Side-chain recognition between a nanobody and ribosomal protein uL18

The target was bacterial large ribosomal subunit protein uL18: MFKKVDRKASRQKKQMSIRNKISGTPERPRLSVFRSNTNIFAQLIDDVNGVTLVSASTIDKALKGSIANGGNIEAAKAVGKAIAERAKEKGIDAIVFDRSGYKYTGRVAALADAAREAGLSF

The starting nanobody, numbered sequentially along its chain, was: EVQLVESGGGLVQPGGSLTLSCAASGFTFDNYFMAWYRQAPGKKRELVAGIFSFGFKVYMDSVKGRFTISRDNAKNSVYLQMNSLRAEDTAVYYCAAEDQDIEGETYWGQGTLVTVSS

In silico complex, binder last:
Amino acid sequence: MFKKVDRKASRQKKQMSIRNKISGTPERPRLSVFRSNTNIFAQLIDDVNGVTLVSASTIDKALKGSIANGGNIEAAKAVGKAIAERAKEKGIDAIVFDRSGYKYTGRVAALADAAREAGLSF
Amino acid sequence: EVQLVESGGGLVQPGGSLTLSCAASGFTFDNYFMAWYRQAPGKKRELVAGIFSFGFKVYMDSVKGRFTISRDNAKNSVYLQMNSLRAEDTAVYYCAAEDQDIEGETYWGQGTLVTVSS
Repeated sequence: MFKKVDRKASRQKKQMSIRNKISGTPERPRLSVFRSNTNIFAQLIDDVNGVTLVSASTIDKALKGSIANGGNIEAAKAVGKAIAERAKEKGIDAIVFDRSGYKYTGRVAALADAAREAGLSF
Repeated sequence: EVQLVESGGGLVQPGGSLTLSCAASGFTFDNYFMAWYRQAPGKKRELVAGIFSFGFKVYMDSVKGRFTISRDNAKNSVYLQMNSLRAEDTAVYYCAAEDQDIEGETYWGQGTLVTVSS
């Protein structure tokens, strides 16, 4: 019997396990980051109610005009600033950062640093 | 071998509807961010809508409320329901797949033409 070892599926299972250990609340939601080759997506997630409270990404109209490349460090900073600003509009100033499934790289770190600079506490 | 095959494009009047379909093979479909891009003549290819493996959906602002992306993992398929179509939606629409865990090449279909015209 042929059994194919799929490193991608194994890594995704590990990502899901890590996320299960980190839980967001309405008062302190979970900042989740997804980095694609072409875009960066950020969400503030309330795990108690199973909803996304705030999101920002490189496909947002407000960000698209100031970003030439949706996958670089400058784009990551713009998304981090945007999610923090949108969080403040909803009265959210504290979050739990979730690095699930990604190494803490320049783009993920740049997003987090920009969010802190824009006023999110974590 | 990865294959993405789009279907459902065509000519439709403004205000009309179309459903695009993309059948995927050659990869573990459940692990991928699936997306629809479009490219109008003389324009850069742009992301229209995407759906994550965990079900979260993203849309460009100009299509929010009009377009709905969905996926059927049992059929290895992704769909784009396009309602209230406008002339500005005229483009070749491409299905795309991107691994959520491992940086790699974006896989592209060959495209399906959508023309919105009187």

All structures and outcomes described here were computed predictions, not laboratory measurements.

Variant 1. The verdict on Phe29Leu with Tyr32Ile was essentially unchanged predicted binding. Neither CDR1 position had much to lose: residue 29 made no lasting contact in either form, and Tyr32 only grazed target Lys8, a contact that isoleucine lacked. The starting nanobody remained the template, the best design so far and the basis for the next variant.

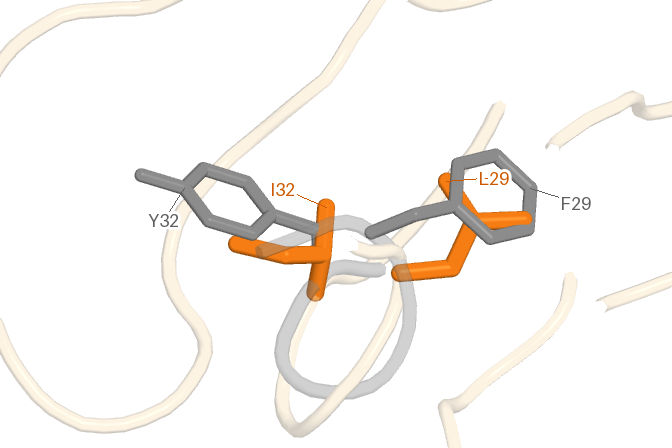
Tyr32Ile and Phe29Leu, with old side chains gray and new ones orange; target residues, otherwise blue, were too distant to draw. The close-ups each come from a single predicted structure, whose polar contacts are dashed; the text follows the consensus of the predictions, so the two can differ.

Variant 2. Predicted binding, given Gln100Tyr, Ile102Tyr and Glu105Tyr, dropped. Gln100 had rested against target Phe34 and hydrogen-bonded through its backbone to target Tyr102, while the other two CDR3 residues made little contact. The variant could not be placed reliably on the target, leaving the cause unclear, and was set aside.

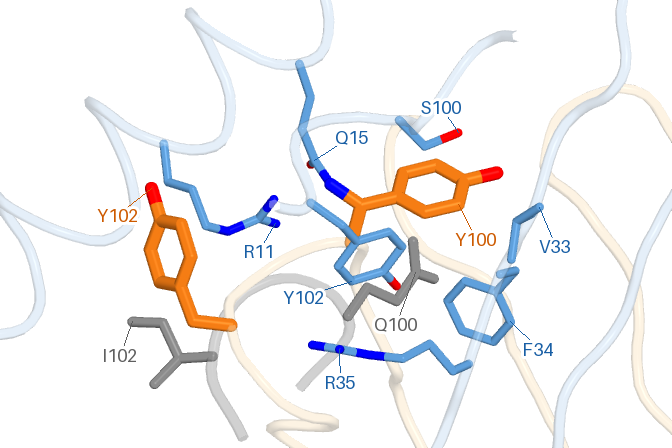
Gln100Tyr and Ile102Tyr, with target residues including Phe34, Arg35 and Tyr102.

Variant 3. The form with Tyr32Ile, Phe54Asn and Ile102Arg was predicted to perform far better than the template. In CDR2, Phe54 had only brushed target Gln43, whereas Asn54 lay against target Phe34. The binder shifted, bringing its Phe52 onto target Arg35 and its Phe56 onto target Phe34. Ile32 made no lasting contact, and Arg102 packed against target Arg7 despite their like charges. A smaller residue at 54 may have let the neighboring rings seat better, although no substitution was tested alone. This variant became the template.

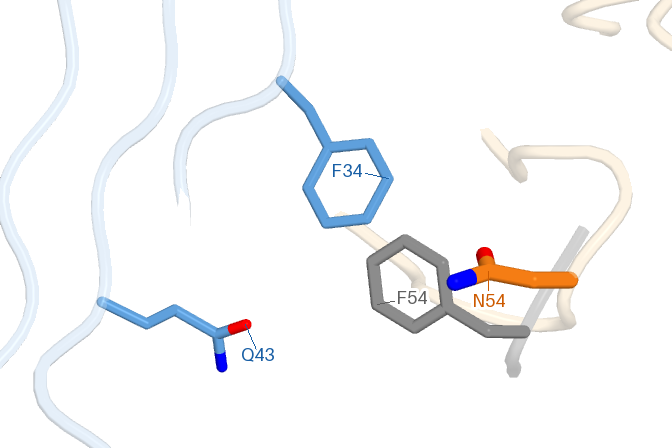
Phe54Asn, with target Phe34 and Gln43.

Variant 4. The takeaway for Arg102Asp, Glu103Asp and Glu105Tyr was that modelled binding held steady. In a different pose, Asp102 lost the contact with target Arg7, Asp103 kept the salt bridge to target Arg35 but not to Arg107, and Tyr105 found no stable partner. Relief of charge repulsion may have offset the lost contacts. The template was retained.

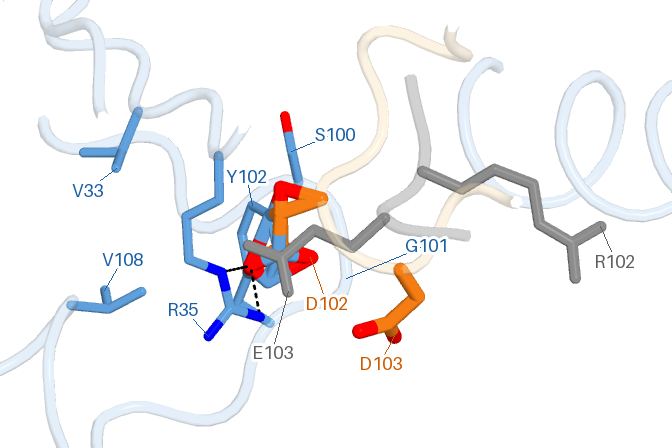
Glu103Asp and Arg102Asp, with target residues including Val33, Arg35 and Tyr102.

Variant 5. What Asn54Arg and Arg102Asn produced was weaker predicted binding. Residue 54 left target Phe34 and brought a positive charge near target Arg30, while residue 102 lost target Arg7. The contacts that binder Phe52 and Phe56 had gained in variant 3 disappeared, suggesting that a long cation at 54 suited this site poorly. Neither substitution was kept.

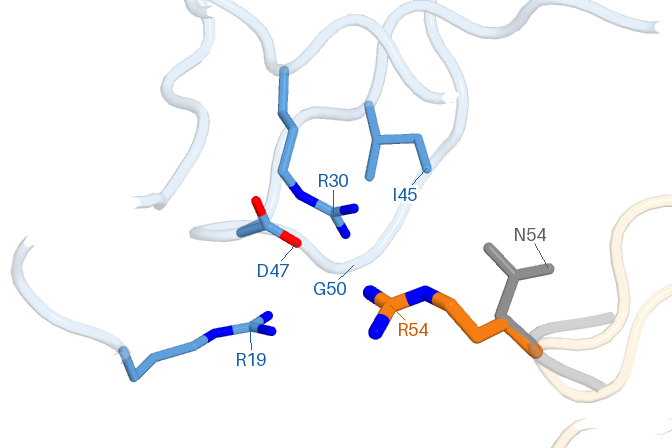
Asn54Arg, with target residues including Arg19, Arg30 and Asp47.

Variant 6. The binder with Asn31Glu, Phe56Leu and Gly104Ser was predicted to underperform the template by a wide margin. Asn31 had contacted target Lys8, Phe56 had covered target Phe34 and Gln43, and the Gly104 backbone had hydrogen-bonded to target Asn37. No dependable pose emerged to show which loss mattered, and the variant was discarded.

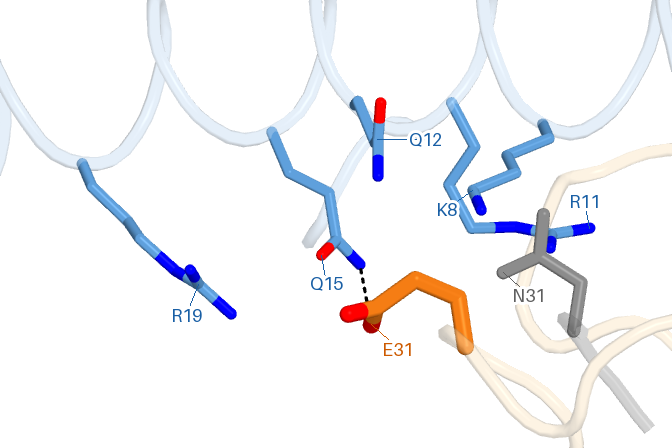
Asn31Glu, with target residues including Lys8, Arg11 and Gln12.

Variant 7. The verdict on Phe52Gln with Glu105Leu was reduced predicted binding. Phe52 had spanned target Phe34, Arg35 and Phe41, but glutamine reached only Phe34, plausibly because a polar amide could not replace the broad ring. Leu105 gave up a marginal contact with target Asn37. The shifted binder also lost the salt bridge from its Glu46 to target Lys64, and the template stood.

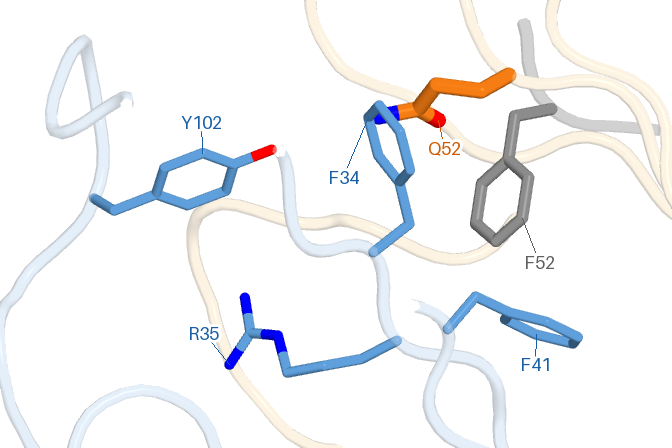
Phe52Gln, with target Phe34, Arg35, Phe41 and Tyr102.

Variant 8. Computed binding, given Asn54Asp and Gly104Asp, dropped sharply. Residue 54 lost target Phe34, and residue 104 lost its backbone hydrogen bond to target Asn37. A carboxylate is costly to bury against a ring, and replacing glycine restricts a loop, so either substitution could have been responsible. Neither was carried forward.

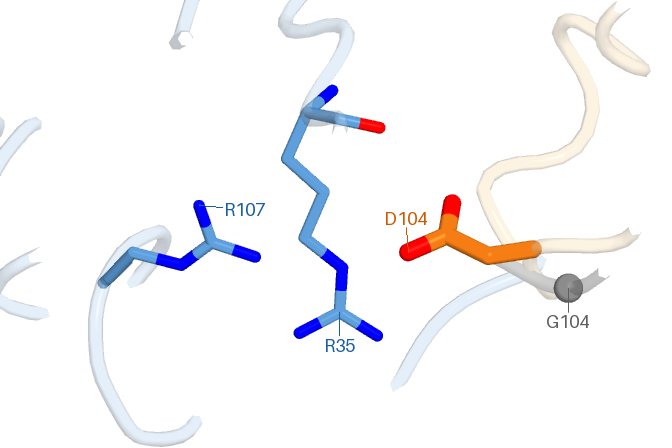
Gly104Asp, with target Arg35 and Arg107.

Variant 9. The form with Phe52Met, Arg102Trp and Thr106Asn performed worse than the template in the prediction. In a different pose, Met52 held target Phe34 and Phe41 but exchanged Arg35 for Gln43. Trp102 merely skimmed target Arg35, and Asn106 lacked threonine's hydrogen bond to target Asn37. Keeping a hydrophobic residue at 52 was apparently insufficient in this combination, which was dropped.

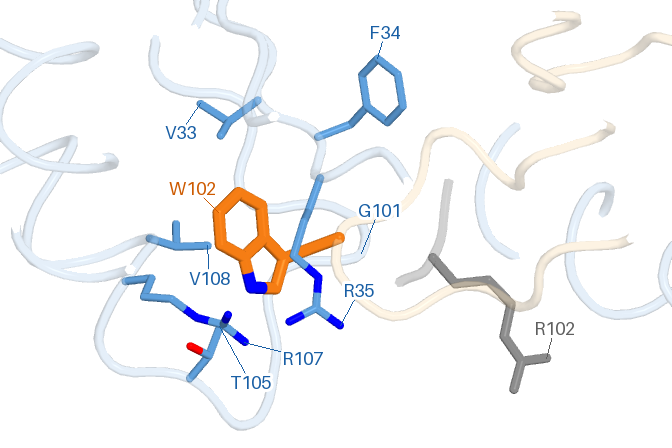
Arg102Trp, with target residues including Phe34, Arg35 and Arg107.

Variant 10. The takeaway for Thr28Asn, Asn31Phe and Phe56Ser was that predicted binding deteriorated. Residue 28 stayed out of contact, and residue 31 lost target Lys8. With the binder repositioned, Ser56 only grazed target Gln43 and Thr52, probably being too small to replace the ring's packing against target Phe34 and Gln43. The template was unchanged.

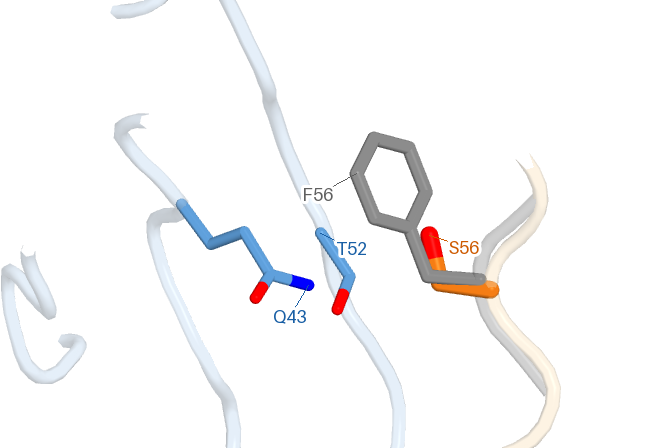
Phe56Ser, with target Gln43 and Thr52.

Variant 11. What Asp30Glu, Asn31Arg and Phe52Ile produced was weaker modelled binding. Both CDR1 positions lost touch with target Lys8. Ile52 retained only target Phe34, from which binder Asn54 and Phe56 withdrew, suggesting that a branched side chain was a poor replacement for the flat ring. The variant was not kept.

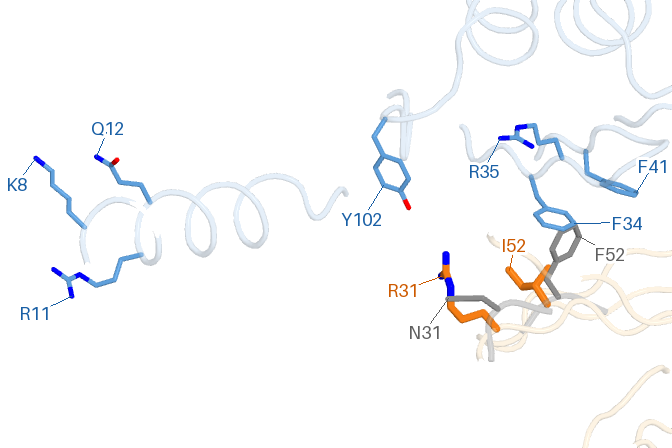
Phe52Ile and Asn31Arg, with target residues including Lys8, Phe34, Arg35 and Phe41.

Variant 12. The binder with Phe29Leu and Val58Pro was predicted to outbind the template. Pro58 lay against target Phe41 as valine had, residue 29 remained out of contact, and the backbone of binder Asp101 gained a hydrogen bond to target Arg35. Contacts at the substituted sites did not explain the gain. Proline may have stiffened the end of CDR2, though an indirect effect of Leu29 was also possible. This variant became the template.

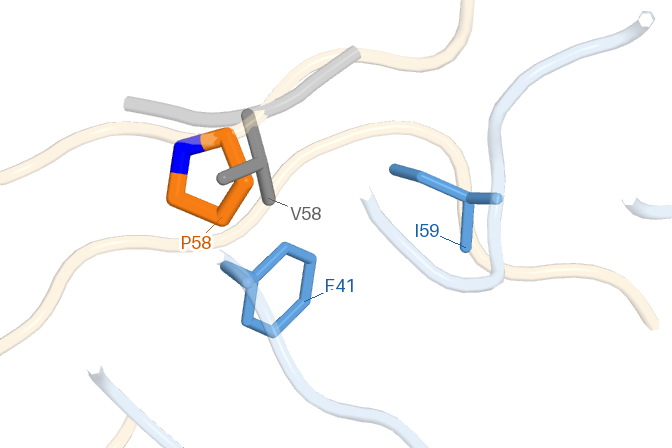
Val58Pro, with target Phe41 and Ile59.

Variant 13. The verdict on Asn54Leu, Phe56Met and Glu98Val was greatly reduced predicted binding. In a different pose, Leu54 moved from target Phe34 to Ile45, Gly50 and Val51, and Met56 lost both target phenylalanines. Val98 lacked glutamate's hydrogen bond to the backbone of target Asn37. The new aliphatic side chains may have favored a less complementary arrangement. The template stood.

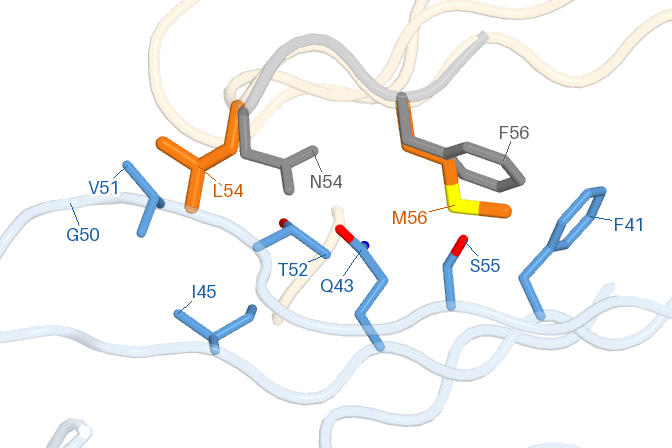
Phe56Met and Asn54Leu, with target residues including Phe41, Gln43, Ile45 and Val51.

Variant 14. Predicted binding, given Phe52Val, Phe56Tyr and Glu105Thr, fell steeply. Val52 lost target Arg35 and Phe41, Tyr56 lost target Phe34, and Thr105 remained peripheral. Thinner aromatic packing was the likely cause, but the effect of shortening residue 52 could not be separated from that of the added hydroxyl at 56. The variant was discarded.

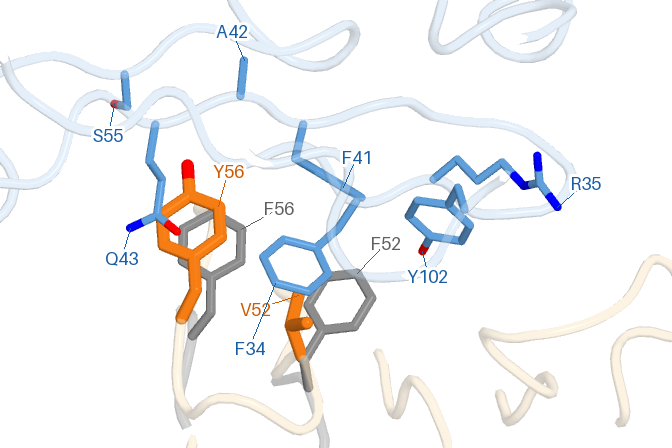
Phe56Tyr and Phe52Val, with target residues including Phe34, Arg35, Phe41 and Gln43.

Variant 15. The form with Phe56Asn, Asp99Phe and Thr106Ser was predicted to perform far worse than the template. Asn56 hydrogen-bonded to target Gln43 but left Phe34 and Phe41. Phe99 found no lasting partner, and Ser106 lost the hydrogen bond to target Asn37. The new polar contact apparently could not repay these losses, and the template was retained.

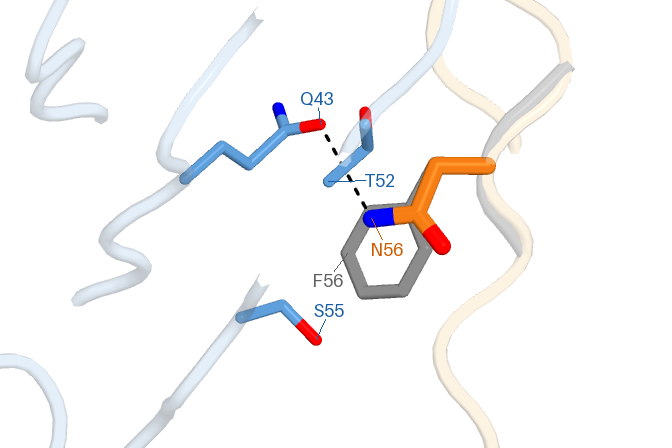
Phe56Asn, with target Gln43, Thr52 and Ser55.

Variant 16. The takeaway for Phe52Ile, Glu98Ser and Glu103Tyr was that computed binding deteriorated severely. Ile52 kept target Phe34 and Phe41 but lost Arg35. Removing the two carboxylates cost the hydrogen bond from residue 98 to target Asn37 and the salt bridge from residue 103 to target Arg107. Packing and polar anchoring probably suffered together, and nothing was carried forward.

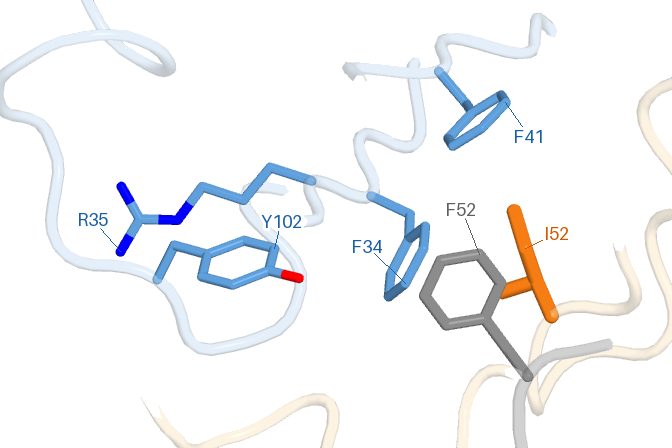
Phe52Ile, with target Phe34, Arg35, Phe41 and Tyr102.

Variant 17. What Phe56Ser and Asp99Gly produced was much weaker predicted binding. Ser56 hydrogen-bonded to target Gln43 but no longer covered Phe34 and Phe41, and binder Phe52 and Asn54 also lost contacts as the pose shifted. Residue 99 made only glancing contacts in either form, so the missing ring was the likelier cause, although glycine might have loosened CDR3. The template was retained.

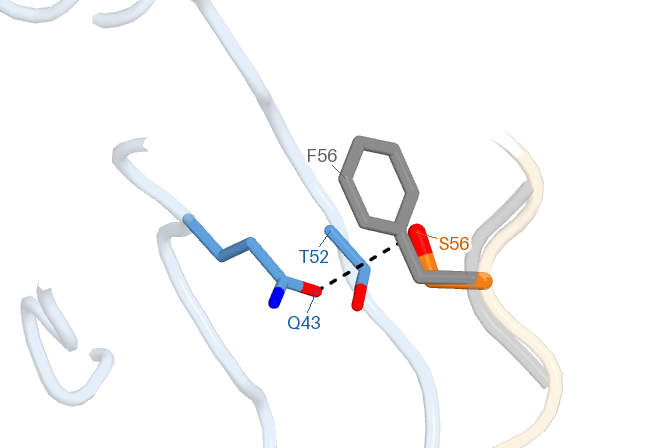
Phe56Ser, with target Gln43 and Thr52.

The best design overall was variant 12, which carried Phe29Leu, Tyr32Ile, Phe54Asn, Val58Pro and Ile102Arg. It was predicted to bind far better than the starting nanobody, with moderate confidence in its modelled interface.

Its sequence was: EVQLVESGGGLVQPGGSLTLSCAASGFTLDNIFMAWYRQAPGKKRELVAGIFSNGFKPYMDSVKGRFTISRDNAKNSVYLQMNSLRAEDTAVYYCAAEDQDREGETYWGQGTLVTVSS

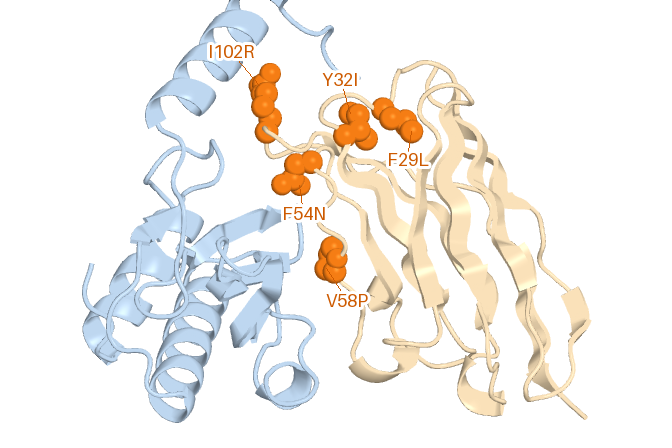
The final complex, with the target pale blue, the binder pale orange and side chains that differ from the start as orange spheres.

The predictions favored a binder that covered target Phe34 and Phe41 with phenylalanines at 52 and 56, supported by a small neutral amide at 54, proline at 58 and framework Leu47. They also favored polar anchors around this core. Binder Glu98, Thr106 and the Gly104 backbone hydrogen-bonded to target Asn37, while binder Glu103 and Glu46 formed salt bridges with target Arg107 and Lys64, respectively. Binder positions 102 and 105 appeared more permissive, and aspartate was tolerated at 103 in one combination.

Because substitutions always came in groups, the rules for single positions remained inferences. Still, predicted binding fell in every variant that replaced binder Phe52 or Phe56, exchanged Asn54 for a charged residue or leucine, or altered Glu98, Gly104 or Thr106. These were the changes to avoid, especially trading an aromatic ring for a small polar side chain, even one that gained a hydrogen bond.